# Editing a minibinder against a Haloplanus FilR1 middle domain-containing protein

The target is a methanogenesis regulatory protein FilR1 middle domain-containing protein from Haloplanus, or possibly one domain of it.

Target sequence: MPDTALEYLAGSSVRPATLAAFREHGRLSLRNLDDRVSASRRTLKRTLTTMESRGWIRRVDGVYEFTALGDAIFDAYETFRDRERLAERVRPFLEHTPAEAFDLDIDALADANVVAPDDDPTAPVDRLMELRAEAARLREYAPFLLIDSVRQLAARVDNGQSAPDVTLVLETGRPGGTTPEYRERFETLASAPSVDICRYPDGVPFAFGVADGHAFIGAADLDGMPCALLEGDSPELVAWVERTLDDYLDAAKPLTPE

Starting binder sequence: DKKKHKKIVKKLLKKLQKYADRGLFSKDIYLFIRLIVRYLLKNGIISSVEIRIEPFTDGDDDWDRLYLRLRINDDDDDDTVSFDLTYRRDDD

Co-folded model of the target and the binder:
Amino acid sequence: MPDTALEYLAGSSVRPATLAAFREHGRLSLRNLDDRVSASRRTLKRTLTTMESRGWIRRVDGVYEFTALGDAIFDAYETFRDRERLAERVRPFLEHTPAEAFDLDIDALADANVVAPDDDPTAPVDRLMELRAEAARLREYAPFLLIDSVRQLAARVDNGQSAPDVTLVLETGRPGGTTPEYRERFETLASAPSVDICRYPDGVPFAFGVADGHAFIGAADLDGMPCALLEGDSPELVAWVERTLDDYLDAAKPLTPE
Amino acid sequence: DKKKHKKIVKKLLKKLQKYADRGLFSKDIYLFIRLIVRYLLKNGIISSVEIRIEPFTDGDDDWDRLYLRLRINDDDDDDTVSFDLTYRRDDD
């Protein structure tokens, strides 16, 4: 015999379906329940008997009435189930992120998307490059920028009228490239009045930031290789990323020649 | 399925060539190679990889020629896919 409500409700799909019917209707006879829940009449009778003995429903003149206890129990079960489904949906991000590094309530991720390397191992990096290329306003930490991003941003700041507003925090002492083209493009970008670049030591191995009110957070495996990109627009997620960036900016050093 | 595995390998190597055609230098190429190779190994699509880098000089420039040889994971035959590219070395 299950000791807890959780064990009991998890043991059969009939059980949470019965409580859902009671939440919707408040009072149900066995006949009413038989019409709404797919199970044998014998199974429904046993379910009603057990739920009555647990105090989740009570019998009044041949009809069962939903109690406040039953409602509280079902709410707790549904909350657990909803949060579990959410965690599984964003698993590629969460399982590579230390628990202490991500103190945002998981419900803030309800509308978020995760780009994972299912059948395309470069997909998280590709998505990040798309976000950079399209942003009118970009605030980001990255260890370094690939030349594609430097090219795209530098061309846009040269175009004046479509110049993006860019705040970049790059890893201290990690050069992005040494070719003459990279240096020239990066100098163009760094000299633009709409662009602020600074350095931060010991950052994360993949990027995070906000592009036009759209937050993104990269996850890397234990070898430091990009393996997921979480992205979304929820105000709670955006605010969390902005605060984390502000912490980096507060500790960052200006980009100085000497 | 050997045919599916070989198609996946060729698709990803074509993607790597596209990155190289954008003018990426050695650090960028190595990131994408590591991502692709680790994916192929972890998913059992290839059984092994051989990487060889041959430095050379042409004119005033230093170059690397990178070779990849990927063994397709197959029950019947050992099949390989070879890939190479040449890029200017980004010395530190």

All structures and effects on binding described here were predicted by computer, and none was measured in a laboratory.

## 1. Lys27 to Arg

The first edit changed Lys27, in the binder's second helix, to Arg. The lysine had only grazed Pro175 in a target loop.

The variant outperformed the starting design in silico and became the baseline. Arg27 packed against the target's Phe144 and Gly176 and hydrogen-bonded to the backbone of Pro175, while the binder's Phe25 gained contact with the target's Ile147. Arginine keeps the positive charge but ends in a broad, flat group with several hydrogen-bond donors, which probably suited this mix of aromatic ring and exposed backbone.

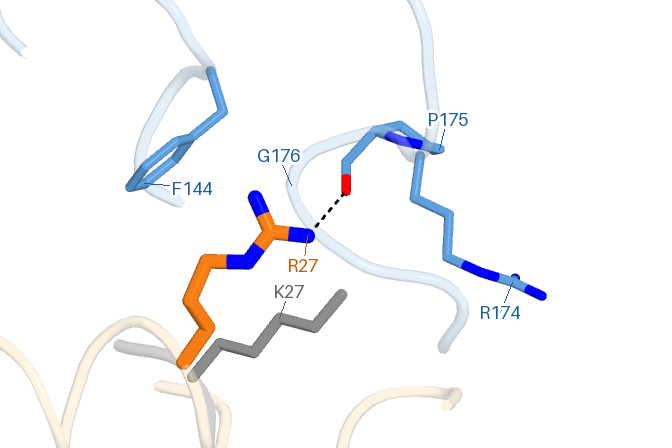
Lys27 to Arg beside the target's Phe144, Arg174, Pro175 and Gly176, with the old side chain in gray, the new one in orange and target residues in blue. Dashes in these pictures mark polar contacts in a single prediction; some don't hold up in repeat predictions, and the text doesn't count them.

## 2. Lys11 to Arg and Tyr39 to Trp

Lys11, in the binder's first helix, had no lasting contact with the target. Tyr39, in the second, lay against the target's Asp119 and Pro121.

The modelled interface improved, and both edits were carried forward. Arg11 hydrogen-bonded to the backbone of the target's Asp119. Trp39 kept the tyrosine's packing, extended it to Asp118 and hydrogen-bonded to the backbone of Pro117, though the binder's Phe25 lost its touch on Ile147. Both new residues plausibly gripped this target loop better, but their contributions could not be separated.

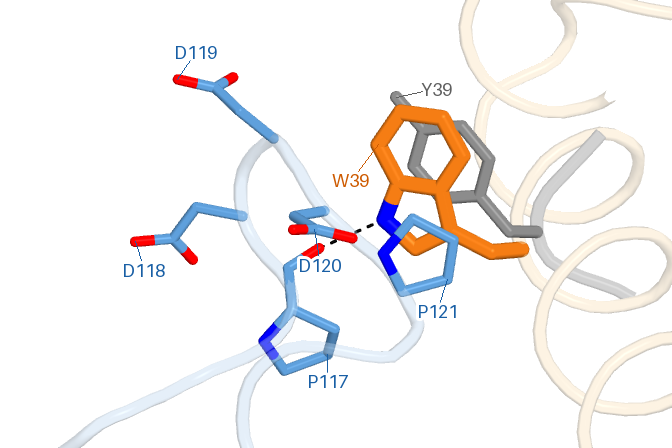
Tyr39 to Trp beside the target loop running from Pro117 to Pro121.

## 3. Lys15 to Glu and Tyr19 to Ser

Both positions lie in the binder's first helix. Lys15 formed salt bridges with the target's Asp120 and Asp126 and a hydrogen bond with Thr122. Tyr19 hydrogen-bonded to Thr122 and Asp126 and also packed on Thr122.

By the score this variant was far inferior, and it was discarded. It could not be placed on the target with confidence, so there were no new contacts to read. Glutamate would face acidic residues with a like charge, and serine is probably too short to stand in for tyrosine. Either edit, or both, could have been responsible.

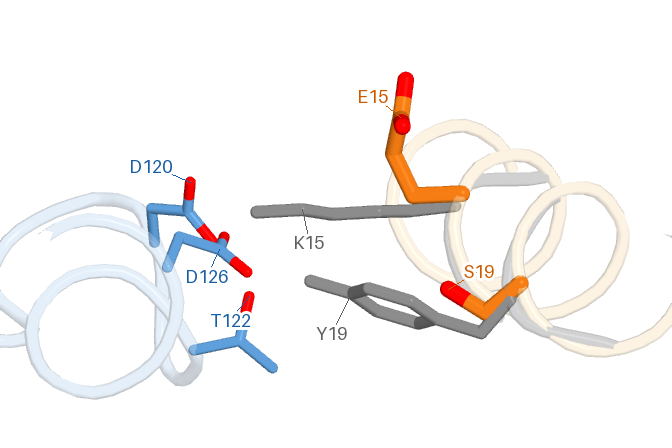
Lys15 to Glu and Tyr19 to Ser, overlaid on the baseline's pose, with the target's Asp120, Thr122 and Asp126.

## 4. Tyr19 to Asn

Here the binder's Tyr19, with its hydrogen bonds to the target's Thr122 and Asp126, was changed on its own.

The modelled interaction got much weaker, so the tyrosine stayed. Asn19 lost those contacts and merely brushed the target's Asp148, and the binder's Asp28 lost its hydrogen bond to the backbone of Ile147. Asparagine can form hydrogen bonds too, but this position seems to need the reach and packing surface of a ring, which serine also lacked.

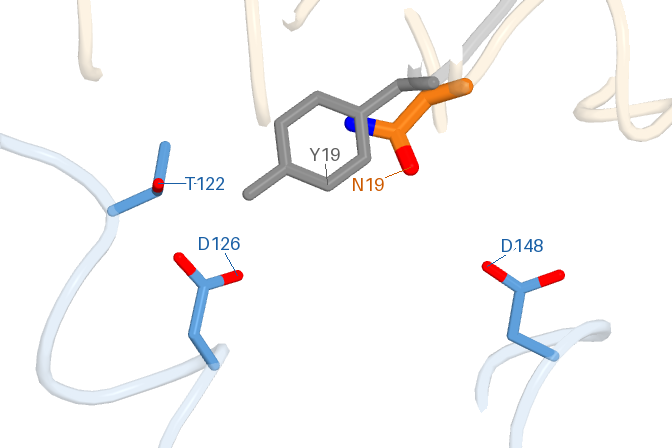
Tyr19 to Asn with the target's Thr122, Asp126 and Asp148.

## 5. Leu31 to Ala

Leu31, in the binder's second helix, rested against Leu146 and Met225, hydrophobic residues from separate target loops.

The alanine variant underperformed by a wide margin in silico and was dropped. No reliable pose emerged. Cutting the side chain back to a methyl group presumably left a gap where leucine had covered nonpolar surface.

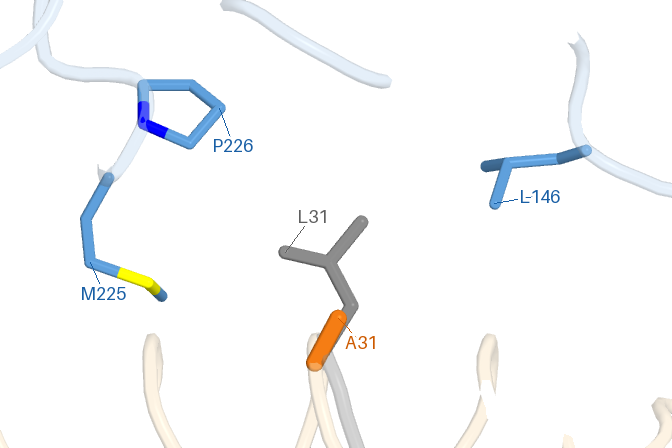
Leu31 to Ala, overlaid on the baseline's pose, with the target's Leu146, Met225 and Pro226.

## 6. Ile36 to Tyr

Ile36, further along the same binder helix, packed on the target's Pro121 and Thr122, where a loop enters a helix.

The modelled interface deteriorated, and the baseline stood. Tyr36 still touched both residues, and the binder's Lys15 gained packing on Asp120. However, the binder's Tyr19 lost its hydrogen bond to Thr122, and Phe32 lost its packing on the target's Val125. The larger ring may have unsettled its neighbours without finding a new partner of its own.

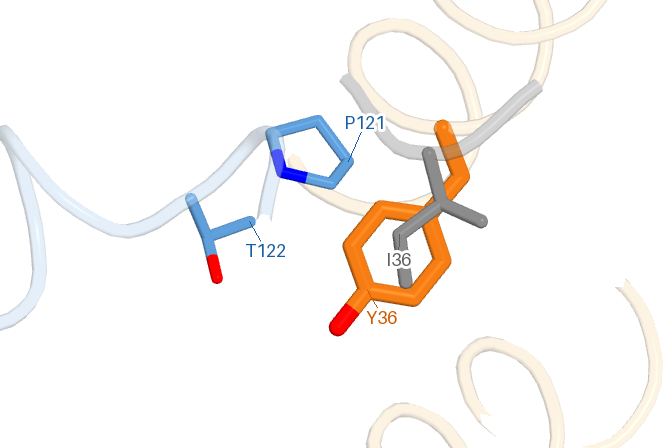
Ile36 to Tyr with the target's Pro121 and Thr122.

## 7. Ile36 to Val

The same binder isoleucine, lying against the target's Pro121 and Thr122, was next shortened by one carbon to valine.

The variant was about level with the baseline by the score and was not adopted. Val36 kept the contact with Pro121 but no longer reached Thr122. Together with the tyrosine result, this suggested that the position accepts a small loss of bulk more readily than a large gain.

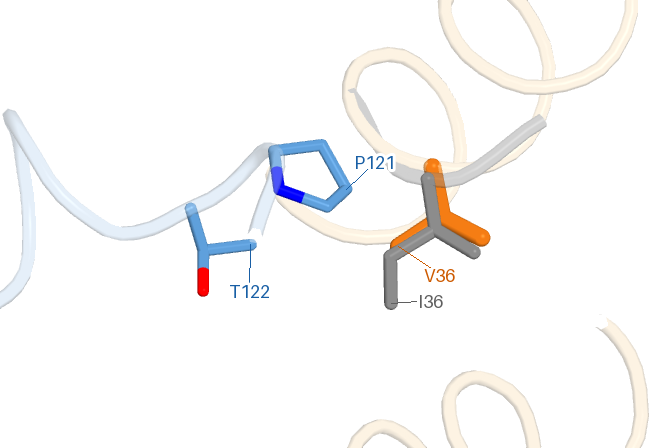
Ile36 to Val with the target's Pro121 and Thr122.

## 8. Asp28 to Ile

Asp28, in the binder's second helix, packed on the target's Leu146 and hydrogen-bonded to the backbone of Ile147.

The modelled interaction became far weaker, and the edit was rejected. Ile28 packed on the target's Phe144 and Leu146, but the binder shifted. Its Trp39 gained a hydrogen bond to the backbone of Asp118, while Arg11, Tyr19 and Arg27 lost theirs to the target's Asp119, Thr122 and Pro175, respectively. Despite its hydrophobic surroundings, the aspartate probably held the pose by accepting a backbone hydrogen bond, which isoleucine's side chain cannot do.

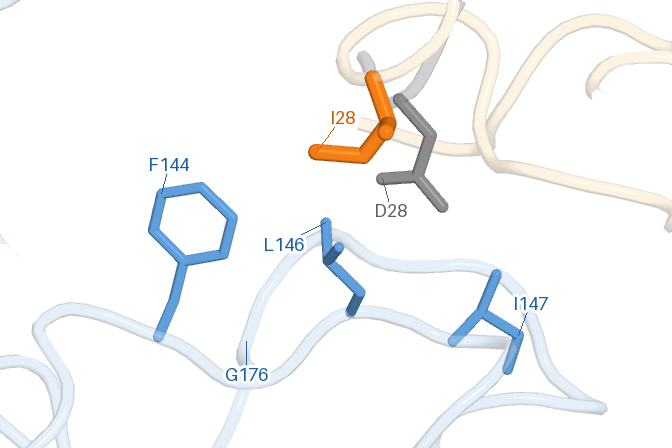
Asp28 to Ile with the target's Phe144, Leu146, Ile147 and Gly176.

## 9. Leu24 to Tyr

Leu24 sat in the loop between the binder's first two helices, making only glancing contact with the target's Ile147, Asp148 and Arg151.

This variant was far superior by the score and became the new baseline. Tyr24 packed on the target's Met129, Leu146, Ile147 and Asp148. Nearby, the binder's Phe25 gained packing on Ile147 and Thr178, and Arg27 packed on Phe144 while losing its hydrogen bond to Pro175. The binder's Arg88 also no longer sat near the like-charged Arg151 of the target. The longer aromatic side chain likely filled a largely hydrophobic patch that leucine had hardly reached.

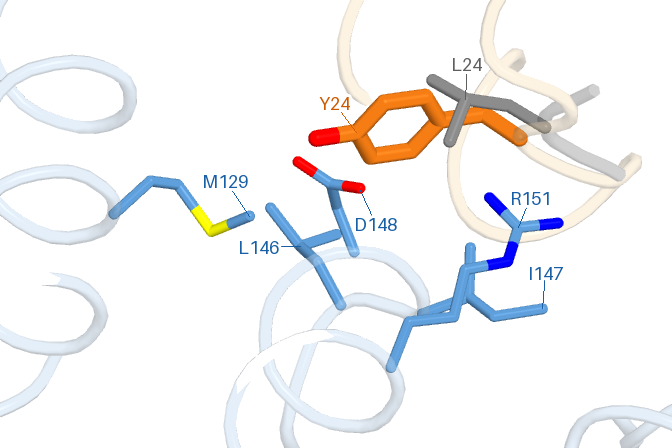
Leu24 to Tyr with the target's Met129, Leu146, Ile147, Asp148 and Arg151.

## 10. Phe32 to Glu

In the new baseline, Phe32 of the binder's second helix only lightly touched the target's Thr122, Val125 and Leu146.

The variant fell far below the baseline in silico and was set aside. Its position on the target was too uncertain to interpret. Light contact evidently did not make the residue free to change: glutamate would bring a charge into mostly nonpolar surroundings, and the ring may also have supported the binder's own packing.

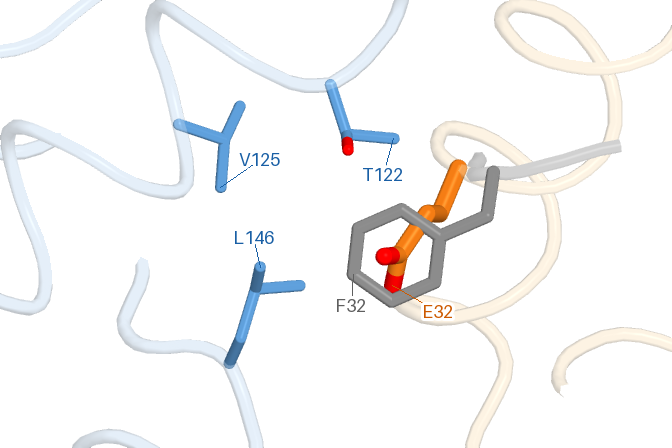
Phe32 to Glu with the target's Thr122, Val125 and Leu146.

## 11. Phe32 to Glu and Arg38 to Lys

This variant paired the previous edit with another in the binder's second helix. Phe32 skimmed the target's Thr122, Val125 and Leu146, while Arg38 formed salt bridges with Asp221 and Asp223 and packed on Met225.

Again the result was far inferior by the score, and neither edit was kept. There was no trustworthy pose. Since Glu32 alone had been enough to cause this, the variant said little about Lys38.

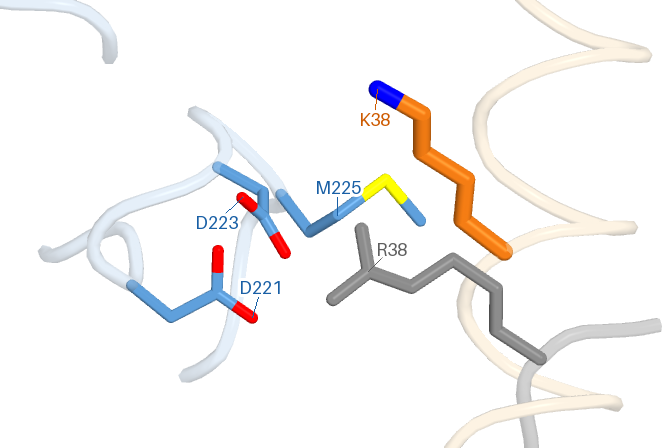
Arg38 to Lys with the target's Asp221, Asp223 and Met225.

## 12. Leu35 to Ile and Arg38 to Lys

Leu35, in the binder's second helix, packed on the target's Thr122 and Met225. Arg38, one turn along, also touched Met225 and paired with Asp221 and Asp223.

The modelled interaction was essentially unchanged, and the baseline was retained. Ile35 stayed on Thr122 and traded Met225 for the target's Pro121 and Pro226. Lys38 left Met225 too, but preserved the salt bridges. Keeping hydrophobic bulk at one position and positive charge at the other was apparently sufficient.

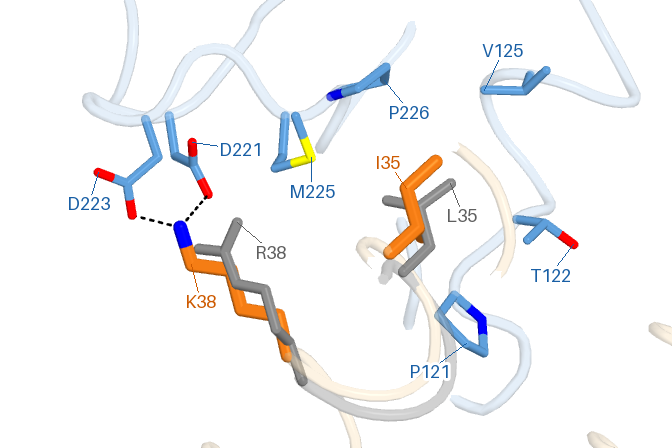
Leu35 to Ile and Arg38 to Lys with the target's Pro121, Thr122, Val125, Asp221, Asp223, Met225 and Pro226.

## 13. Leu13 to Ala and Leu66 to Met

Leu13 lay in the binder's first helix and Leu66 in its second strand. Neither touched the target consistently.

The variant performed much like the baseline in silico, and the edits were not carried forward. The new residues also stayed clear of the target, as might be expected for a neutral result. The binder's Phe25 and Arg27 picked up packing on the target's Gly177 and Gly176, respectively, without evident benefit.

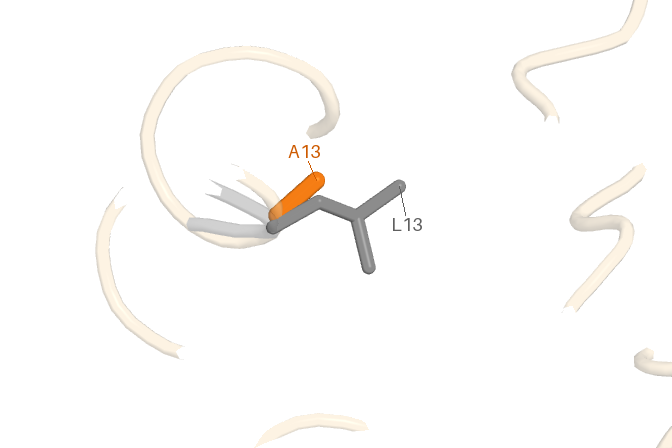
Leu13 to Ala, with no target residue near enough to be drawn.

## 14. Asp91 to Met

Asp91, in the binder's C-terminal tail, formed a salt bridge with the target's Arg183 and a backbone-to-backbone hydrogen bond with Thr178.

The modelled interface got worse, so the aspartate remained. Met91 packed on Thr178 and still hydrogen-bonded to it through the backbone, but the salt bridge was gone. The binder's Phe25 lost contact with Thr178, and Arg27 and Asp28 lost hydrogen bonds to the backbones of the target's Leu145 and Ile147. Arg27 instead bonded to and packed on Gly176. The new contacts probably could not repay the lost charge pair and these disturbances.

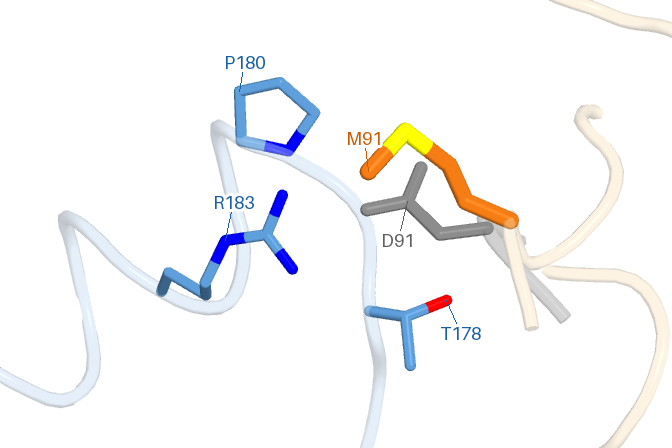
Asp91 to Met with the target's Thr178, Pro180 and Arg183.

## 15. Leu35 to Ile

The binder's Leu35, packed against the target's Thr122 and Met225, was now changed to isoleucine alone.

The score hardly distinguished this variant from the baseline, which stayed in place. As before, Ile35 touched the target's Pro121, Thr122 and Pro226, and this time the binder's Arg38 added packing on Asp223. The two isomers seemed to offer comparable packing, which also implied that Lys38 had been roughly neutral in variant 12.

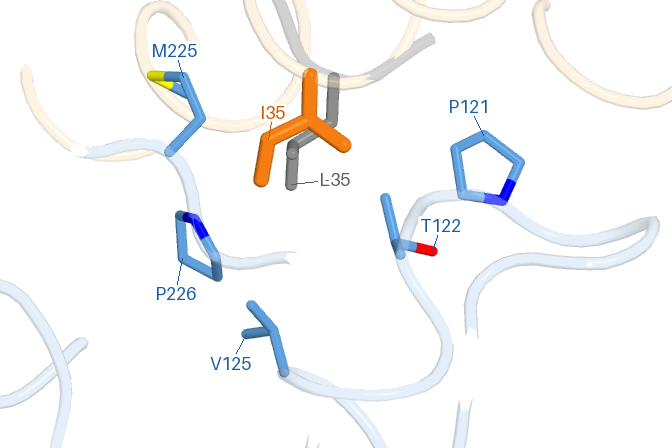
Leu35 to Ile with the target's Pro121, Thr122, Val125, Met225 and Pro226.

## The best design overall

Variant 9 was the best, carrying Lys11 to Arg, Leu24 to Tyr, Lys27 to Arg and Tyr39 to Trp. It far outperformed the starting design in silico, and its interface was predicted with confidence.

Final binder sequence: DKKKHKKIVKRLLKKLQKYADRGYFSRDIYLFIRLIVRWLLKNGIISSVEIRIEPFTDGDDDWDRLYLRLRINDDDDDDTVSFDLTYRRDDD

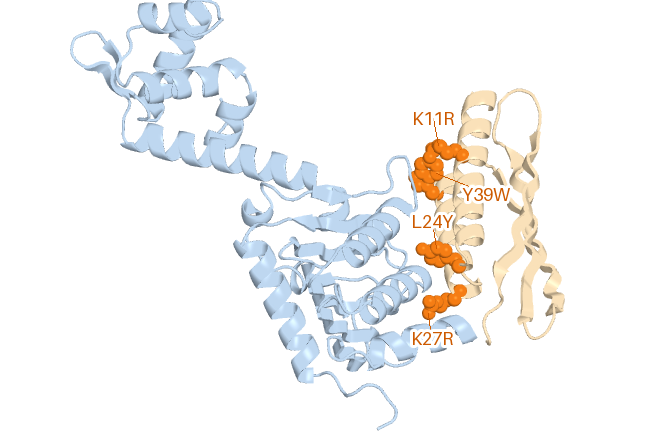
The whole final complex, with the target in pale blue, the binder in pale orange and the side chains that differ from the start as orange spheres.

## What this target wants from a binder

The predictions favored hydrophobic cover in the middle of the site. That meant tyrosine at binder position 24 against the target's Met129, Leu146 and Ile147, with Phe25 alongside and Leu31 on Met225. Phenylalanine was preferred to glutamate at 32, while leucine or isoleucine served at 35, and isoleucine or valine at 36.

Around that core, they favored complementary charges and well-placed hydrogen bonds. The binder's Lys15 faced the target's Asp120 and Asp126, and Tyr19 reached Thr122 and Asp126. Arginine or lysine at 38 met Asp221 and Asp223, and Asp91 met Arg183. Exposed target backbone was engaged by the binder's Arg27 and Asp28, and by Arg11 and Trp39, which were tested only together.

The predictions disfavored short side chains at binder positions 19 and 31, negative charge at 32, a bulky ring at 36, and hydrophobic replacements for the aspartates at 28 and 91. Acid at 15 looked unsuitable too, although it was never tested alone.